Supplementary Note: Substitutions in a nanobody modelled against a DUF6156 family protein from Methylovulum

A tryptophan on a β-strand is the most distinctive residue of the site described here, and a histidine and an arginine lie close enough for a single binder side chain to touch all three. The target is a DUF6156 family protein from Methylovulum, and the sequence shown may be one domain of it. The binder is a nanobody of 114 residues. Every structure and every effect on binding reported below is computed, by scoring interfaces in predicted models; nothing has been measured. Residues are numbered sequentially along each chain, not by an antibody numbering scheme.

Target sequence: MNDKPLMNDTTARYFLSYSSVKLPLKLVNEITEADLNYRNFYYRGYYDAAGQLLHCQKIVYNEEASEHHYRYDENGMLVWAQISEDDEVREIDL

Starting nanobody sequence: QVQLQESGGGLVQAGGSLRLSCAASGSISSINTAGWYRQAPGKQREFVAISLRDYTYYAGSVKGRFTISRDNAKNTVYLQMNSLEPEDTAVYYCNVPADGRKYWGQGTQVTVSA

The two are predicted to dock like this:
């Protein structure tokens, strides 16, 4: 029981936008779940214990418009991403 | 063309367990990635459990209670749900990306009574 489990449990965090043109996205302008009642557009993100973004979704009118999944090596470098938009999915190895 | 069929839902008392299945059929050779999502009445669909190759993770609300697994011989994804609570009541959907496309099942209802 010396290390974190291989499985990660995450809690949702909510954001208005992102600031990076590279992967992983850097979600910014964090808001609370209560603020969602007034928003048609926002991002929902999930982070691991080290603060790395594992999974994010762009929500548009209560529907998922896109979804990203990310994997990192032990040095925190992004090594893989899966991007889905509409009904298309692509994988990127780095 | 891939079709997904969820099953295993039903009514269960709080503290109980259910095992959901998601059988994939059609033009699919194996399942390498899969997800379980759920949608309660009046709420958005949320992720529950994700399996990406050799890597899994879960929503915080299901911490240590749910386990995703796969049986590629049957092209089936499972969600073992233990210690169920009334707030787990929802329609559960599986998702399997295959051949550059995202496929969804029609869902299975899980109802947890107090």
């Amino acid at each position: 029981m010396n290390d974190k489990p291989l499985m990660n449990d995450t809690t949702a965090r909510y954001f208005l936008s992102y600031s990076s043109v590279k992967l992983p996205l850097k979600l910014v302008n964090e808001i609370t779940e209560a603020d969602l009642n007034y928003r048609n557009f926002y991002y929902r993100g999930y982070y691991d214990a080290a603060g790395q973004l594992l999974h994010c979704q762009k929500i548009v009118y209560n529907e998922e418009a896109s979804e990203h999944h990310y994997r990192y090596d032990e040095n925190g470098m992004l090594v893989w991403a899966q991007i889905s938009e509409d009904d298309e999915v692509r994988e990127i190895d780095l | 063309q891939v079709q997904l069929q969820e099953s295993g839902g039903g009514l269960v008392q709080a503290g109980g367990s259910l095992r959901l299945s998601c059988a994939a059929s059609g033009s699919i050779s194996s399942i390498n990635t899969a997800g379980w999502y759920r949608q309660a009445p009046g709420k958005q669909r949320e992720f529950v459990a994700i399996s990406l190759r050799d890597y899994t993770y879960y929503a915080g609300s299901v911490k240590g209670r749910f386990t995703i697994s796969r049986d590629n011989a049957k092209n089936t994804v499972y969600l073992q749900m233990n210690s169920l609570e009334p707030e787990d009541t929802a329609v559960y959907y599986c998702n399997v990306p295959a051949d550059g496309r995202k496929y969804w099942g029609q869902g299975t209802q899980v109802t947890v009574s107090a």

In the starting model, the target's tryptophan, Trp80, meets Leu52 and Arg53 of the binder's CDR2. Next to it, target Arg71 forms a salt bridge with binder Asp54 and lies against Tyr55, while target His69 is hydrogen-bonded by Tyr57. Further along CDR2, Tyr58 and the framework residue Gly60 pair through their backbones with the target strand that holds Met7, Asn8, Asp9 and Thr10. On the other side, CDR3 supplies Pro97, Gly100 and Lys102, which face target residues Glu67, Ser84, Asp87 and Val89. Each variant below carries one substitution, made in the running best and compared with it.

The first variant is Y58E. Tyr58, in CDR2, rests on target Met7 and pairs through its backbone with Asn8 and Thr10. The substitution is predicted to be neutral, and the starting design remains the running best. Glu58 still touches Met7, but the backbone pairing is no longer seen. The contacts do not show what makes up for that loss.

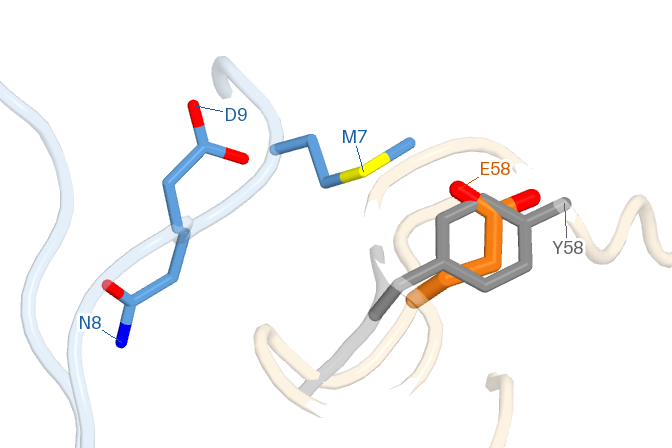
Close-up of Y58E, with the old side chain in gray, the new one in orange and target residues Met7, Asn8 and Asp9 in blue. Each close-up shows one of several predicted models, with close polar atoms joined by dashes; a bond that most other predictions lack is treated as absent in the text.

G100S concerns CDR3, where Gly100 has no side chain and meets the target through a backbone hydrogen bond with Val89. Computed binding stays about level, so the running best does not change. Ser100 keeps the bond to Val89. Elsewhere, binder Arg101 comes to rest against target Asp87, and Tyr58 loses its backbone bond with Asn8. The position probably contributes mainly through its backbone, which a small side chain leaves free to pair.

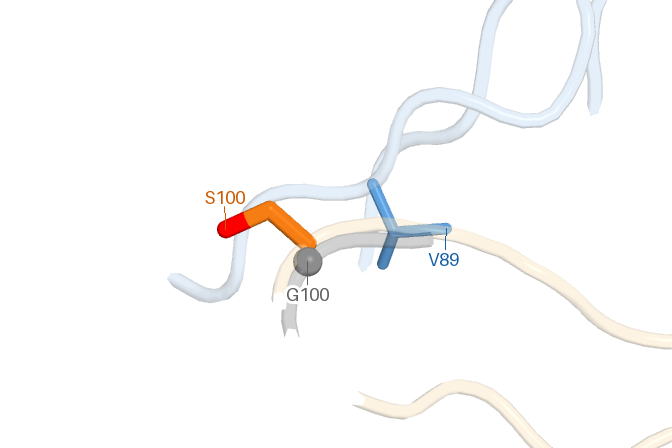
Close-up of G100S, with target residue Val89 drawn.

At the same position, G100K puts a long, positively charged side chain in place of glycine, whose only contact is again the backbone bond with Val89. This too is predicted to be neutral, and it is not carried forward. The bond to Val89 persists, while Gln44 loses its packing against target Asn62 and Tyr58 its contact with Met7. The lysine side chain finds no target partner of its own, which may be why its charge brings no benefit.

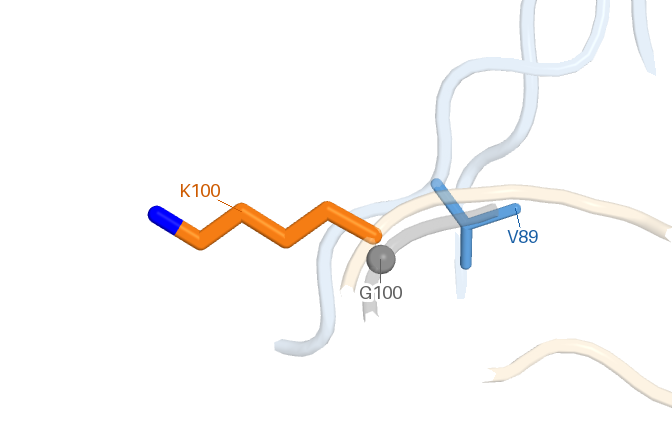
Close-up of G100K, with target residue Val89 drawn.

Y55F removes a hydroxyl group from CDR2 and leaves the aromatic ring. Tyr55 lies against target Arg71. Predicted affinity rises, and Y55F joins the running best. Phe55 keeps Arg71 and adds packing against Leu54, while binder Thr33 gains a hydrogen bond to target Gln82. A likely reason is that the less polar ring is better suited to a leucine neighbor.

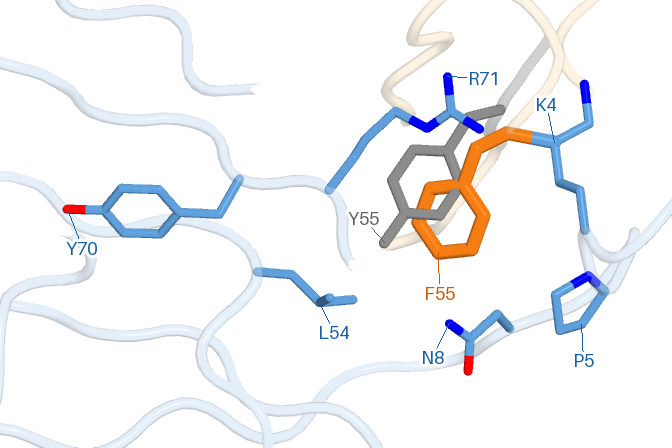
Close-up of Y55F, with target residues Lys4, Pro5, Asn8, Leu54, Tyr70 and Arg71 drawn.

Y57F makes the same chemical change two residues along. Tyr57 packs against target His55 and hydrogen-bonds to His69. Here computed binding goes down sharply, and the running best stands. The model does not settle on a reliable placement for this variant, so there are no new contacts to interpret. Because phenylalanine retains the ring and loses only the hydroxyl, the hydrogen bond to His69 is the likeliest loss.

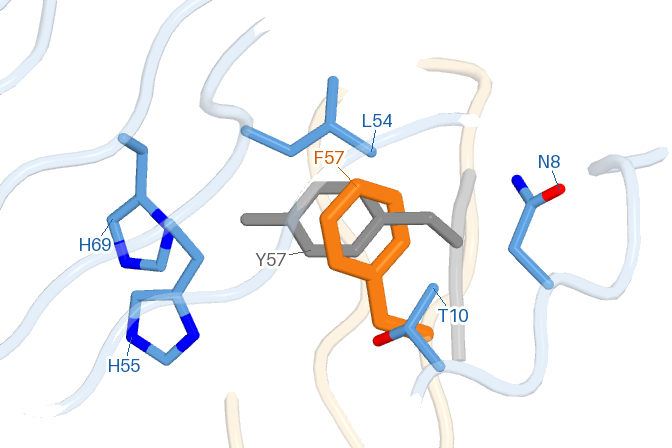
Close-up of Y57F, with target residues Asn8, Thr10, Leu54, His55 and His69 drawn.

Y57H offers a smaller, polar ring in place of the same tyrosine, with its contacts to His55 and His69. The substitution is predicted to weaken binding, and the running best is kept. His57 still packs against His55 but makes no bond to His69. Thr33 also loses contact with Trp80, and Leu52 with Arg71. As with phenylalanine, the missing bond to His69 is a plausible cause: a polar ring alone does not seem to replace tyrosine.

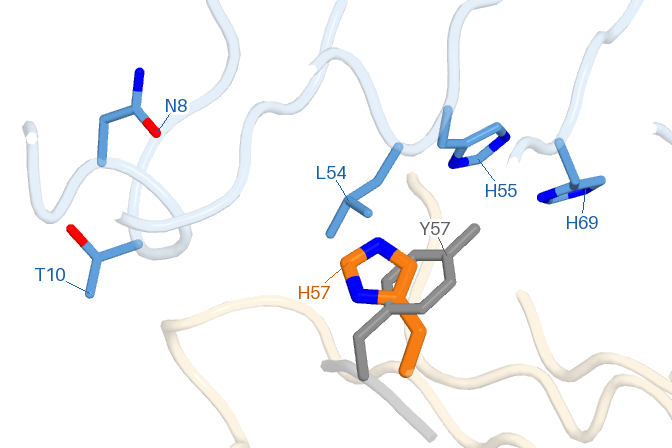
Close-up of Y57H, with target residues Asn8, Thr10, Leu54, His55 and His69 drawn.

G100V returns to the CDR3 glycine that pairs with Val89, now with a branched, apolar side chain. Predicted affinity falls, and the substitution is dropped. The backbone bond remains and no other contact changes, so the contacts do not explain the result. Size alone is an unlikely cause, since the longer lysine is tolerated; branching close to the backbone may be the difficulty.

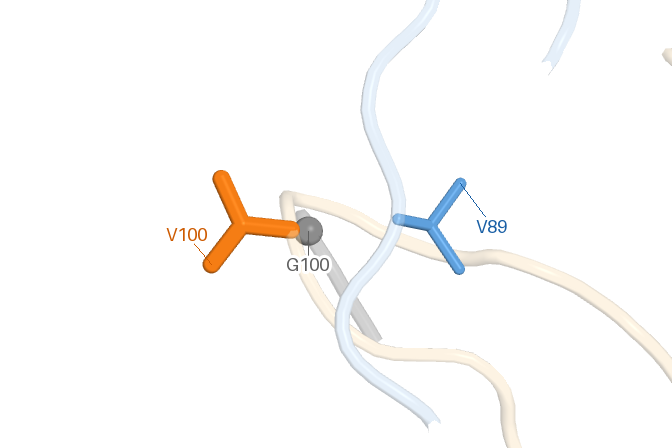
Close-up of G100V, with target residue Val89 drawn.

K102Y replaces the most connected residue of CDR3. Lys102 forms a salt bridge with target Glu67, a hydrogen bond to Ser84 and a backbone bond with Asp87, and it packs against Asp87 and Val89. The change is predicted to be strongly deleterious, leaving the running best as it was. No dependable pose emerges for the variant, so its own contacts cannot be read. Tyrosine has no positive charge to answer Glu67, which probably accounts for at least part of the loss.

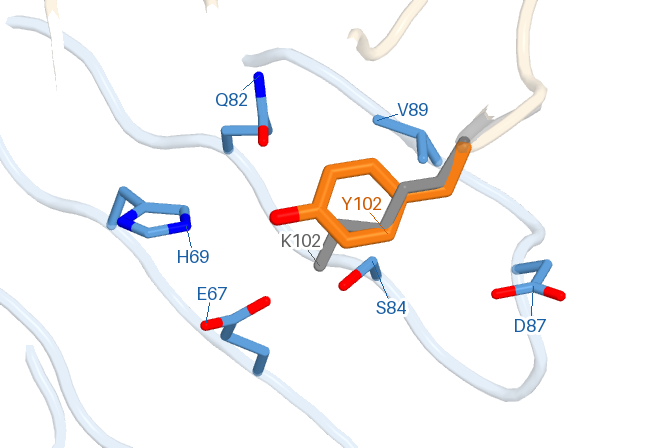
Close-up of K102Y, with the variant laid onto the earlier design's pose and target residues Glu67, His69, Gln82, Ser84, Asp87 and Val89 drawn.

D54Q exchanges a charged CDR2 side chain for a neutral, slightly longer one. Asp54 forms a salt bridge with target Arg71. Computed binding goes down, and the aspartate is retained. Gln54 makes no lasting contact with the target. A neutral amide cannot form a salt bridge with arginine, and this is the simplest reading of the result.

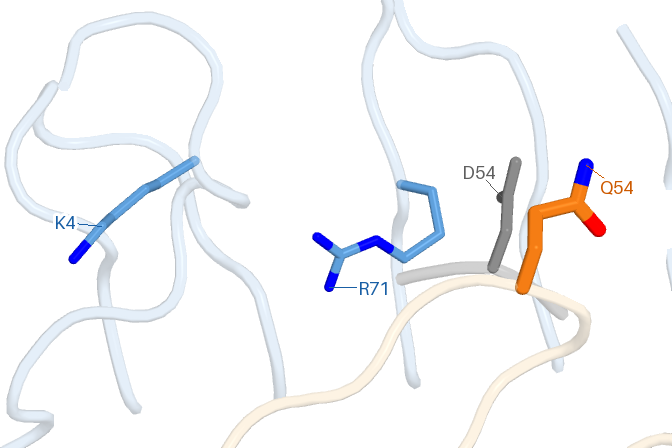
Close-up of D54Q, with target residues Lys4 and Arg71 drawn.

A59D introduces a negative charge near the end of CDR2, where Ala59 has only marginal contact with target Asp9 and Thr10. The substitution is predicted to be deleterious and is not kept. Asp59 does gain a hydrogen bond to target Tyr46, but Thr33 loses its contacts with Trp80 and Gln82, and Leu52 its contact with Arg71. An acidic side chain close to target Asp9 may also be unfavorable, as like charges repel.

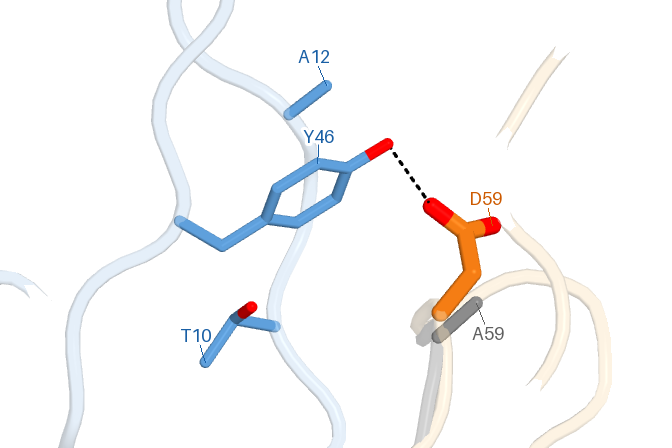
Close-up of A59D, with target residues Thr10, Ala12 and Tyr46 drawn.

L52I keeps the size and apolar character of a CDR2 side chain and changes only its branching. Leu52 packs against target His69, Arg71 and Trp80. This variant is predicted to strengthen binding, and it becomes the running best. Ile52 holds all three neighbors, yet Thr33 loses Trp80 and Gln82, and the backbone of Arg45 loses its hydrogen bond to target Arg44. The listed contacts therefore do not account for the gain; a better fit of the branched side chain is possible but not shown.

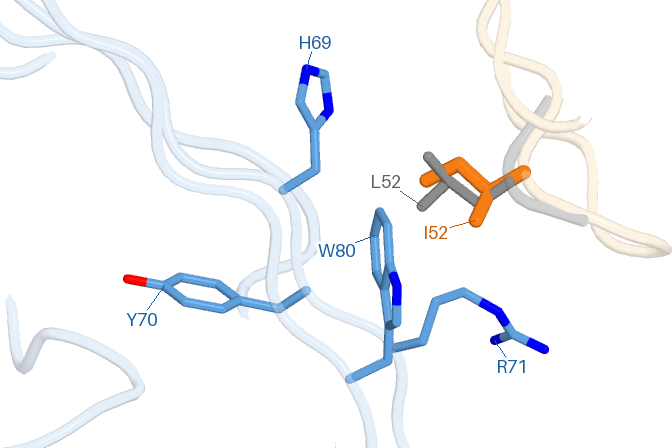
Close-up of L52I, with target residues His69, Tyr70, Arg71 and Trp80 drawn.

P97L replaces a rigid CDR3 residue with a flexible apolar one. Pro97 packs against target Gln82 and Val89. Predicted affinity falls by a large margin, and the proline stays. Leu97 keeps only Val89. New contacts do appear elsewhere, including salt bridges from Arg45 to Glu64 and from Lys63 to Asp9 and a hydrogen bond from Thr33 to Gln82, but Ile52 loses Arg71 and Phe55 loses Leu54. Loss of proline's stiffness in the loop may contribute.

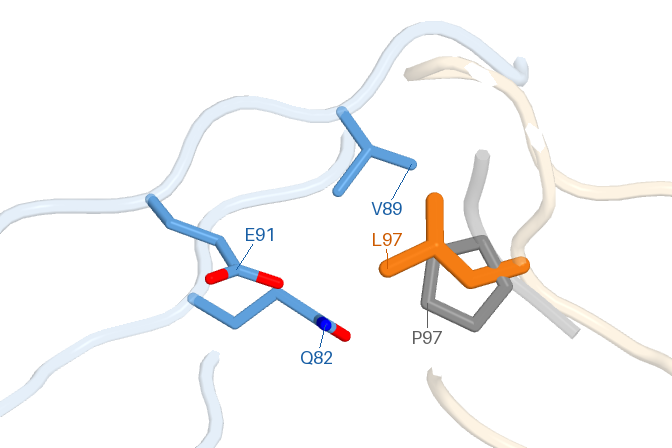
Close-up of P97L, with target residues Gln82, Val89 and Glu91 drawn.

T56R places a long, positively charged side chain at a CDR2 position where Thr56 only grazes target Asn8. Computed binding goes down, so the running best is unchanged. The backbone of Arg56 hydrogen-bonds to Asn8, Tyr37 gains a bond to His69, and the Tyr57 side chain gains one to the backbone of Leu54. Against these, Ile52 loses His69, Arg53 loses Trp80 and Tyr57 loses Thr10. The arginine side chain itself finds no partner, which may leave its charge unrewarded.

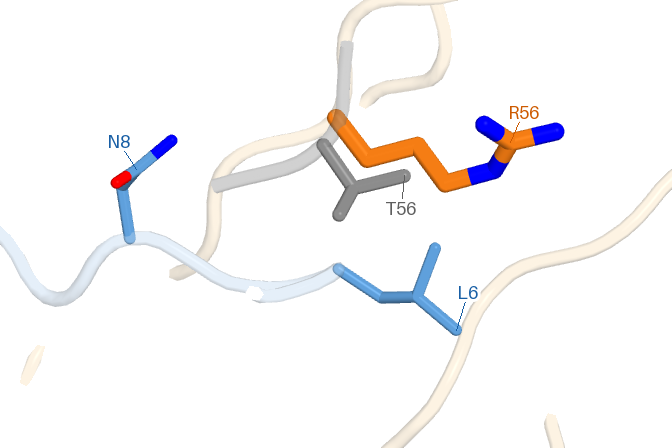
Close-up of T56R, with target residues Leu6 and Asn8 drawn.

T33I exchanges a small polar CDR1 side chain for a larger apolar one. Thr33 sits at the edge of contact with target Trp80, Gln82 and Glu91. The substitution is predicted to be beneficial and is carried forward. Ile33 now packs firmly against Trp80, although Ile52 loses His69, Arg53 loses Trp80 and Pro97 loses Val89. An apolar side chain is a natural companion for tryptophan, which probably outweighs these losses.

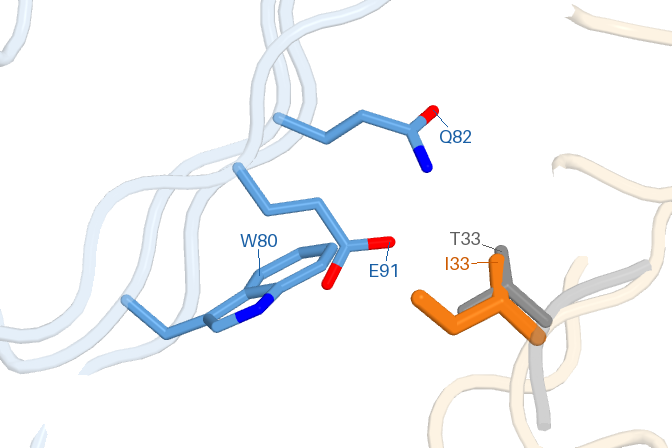
Close-up of T33I, with target residues Trp80, Gln82 and Glu91 drawn.

Y58R revisits the position examined as glutamate, this time with a positive charge. In the running best, Tyr58 packs against target Met7, pairs through its backbone with Asn8 and Thr10, and makes a further backbone hydrogen bond to Thr10. Computed binding goes up by a large margin, and Y58R enters the running best. Arg58 preserves all of these contacts and adds a salt bridge with Asp9. Thr56 and Ile68 now reach Met7, and Tyr57 bonds to the backbone of Leu54, while Lys102 loses Val89. The opposite charge of Asp9 offers a straightforward reason.

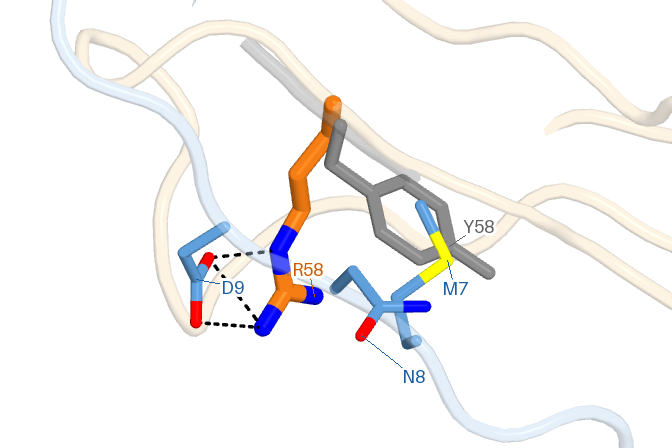
Close-up of Y58R, with target residues Met7, Asn8 and Asp9 drawn.

F55W enlarges the aromatic side chain that now packs against target Asn8, Leu54 and Arg71. The result is predicted to be strongly deleterious, and phenylalanine is retained. Trp55 keeps Leu54 and Arg71, reaches Tyr70 and loses Asn8. Asp54 forms a salt bridge with Arg71 and Tyr37 bonds to His69, but Arg53 now lies near the like-charged Arg71, Ile52 loses Arg71 and Ile68 loses Met7. The bulkier ring may crowd its neighbors.

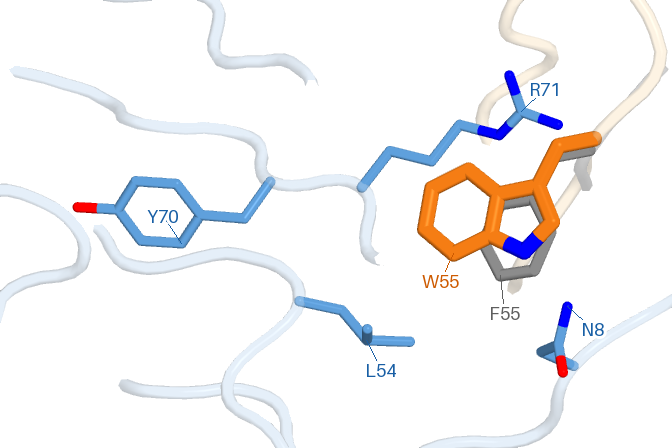
Close-up of F55W, with target residues Asn8, Leu54, Tyr70 and Arg71 drawn.

R58H tests a smaller, more weakly basic side chain where Arg58 combines its backbone pairing and Met7 contact with the salt bridge to target Asp9. Predicted affinity falls, and the arginine stays. His58 keeps the backbone bonds and Met7, packs against Asp9 and hydrogen-bonds to it, and also bonds to the backbone of Asn8. Lys63 gains a salt bridge with Asp9, whereas Arg45 loses Glu64 and Pro97 loses Val89. Histidine is often uncharged, so it may answer Asp9 less strongly than arginine.

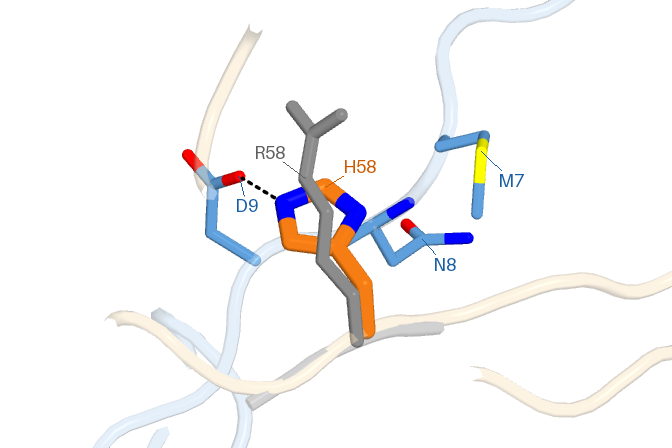
Close-up of R58H, with target residues Met7, Asn8 and Asp9 drawn.

T56Y puts an aromatic ring where Thr56 now packs against target Met7, hydrogen-bonds through its side chain to the backbone of Leu6, and bonds to Asn8 through its own backbone. Computed binding is essentially unchanged, and the threonine remains. Tyr56 keeps Met7 and the backbone bonds, adds Pro5 and gives up the bond to Leu6. The added packing may simply offset the lost hydrogen bond.

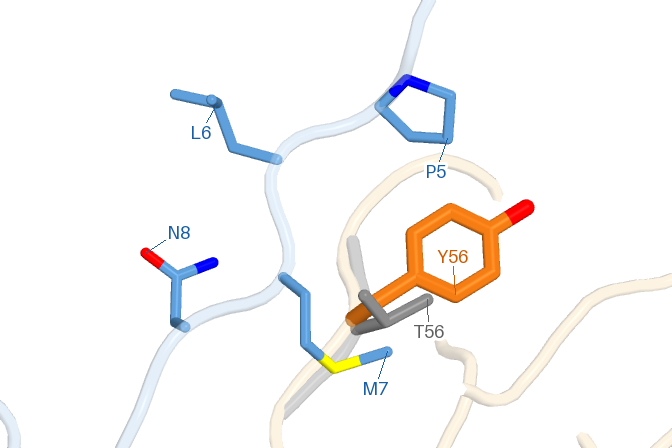
Close-up of T56Y, with target residues Pro5, Leu6, Met7 and Asn8 drawn.

That was the last variant. The overall best is the design carrying Y55F, L52I, T33I and Y58R, and its predicted binding is far stronger than that of the starting nanobody.

Final nanobody sequence: QVQLQESGGGLVQAGGSLRLSCAASGSISSINIAGWYRQAPGKQREFVAISIRDFTYRAGSVKGRFTISRDNAKNTVYLQMNSLEPEDTAVYYCNVPADGRKYWGQGTQVTVSA

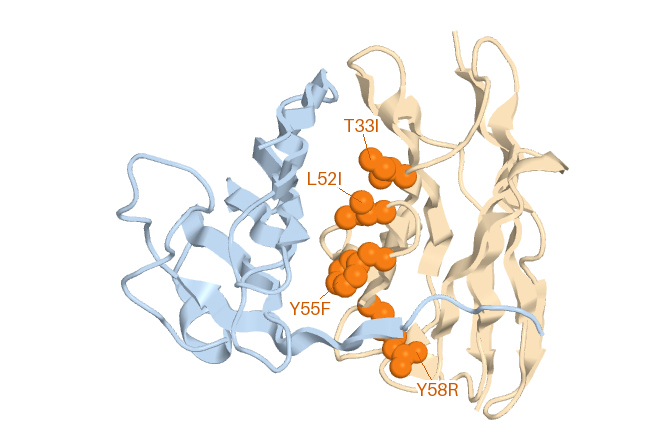
The whole final complex, with the target in pale blue, the binder in pale orange and the side chains that differ from the start shown as orange spheres.

Taken together, the predictions favor a binder that matches this target's mixture of apolar and charged surfaces. Around Trp80, they favor branched apolar side chains at positions 33 and 52. Position 55 is best served by phenylalanine, which lies against Leu54 and Arg71; tyrosine scores lower, and tryptophan much lower. Position 57 calls for tyrosine, with both its ring and its hydroxyl, beside His55 and His69.

Charge matters just as much. Arginine at position 58 suits Asp9 better than tyrosine or histidine does, and glutamate, tried only in the starting design, brought no gain. Lysine at position 102 answers Glu67, and its replacement by tyrosine is heavily penalized. Aspartate is preferred to glutamine at position 54, although its salt bridge with Arg71 is not among the contacts of the final model, so its role there is less certain.

In CDR3, proline is strongly favored over leucine at position 97, and position 100 mainly needs a free backbone to pair with Val89: glycine, serine and lysine are predicted to be about equal, valine worse. Position 56 accepts threonine or tyrosine but not arginine. What the predictions advise against is an added acid at position 59, near Asp9, a long charged side chain with no partner, and extra bulk at position 55. Whether any of these designs binds remains to be tested.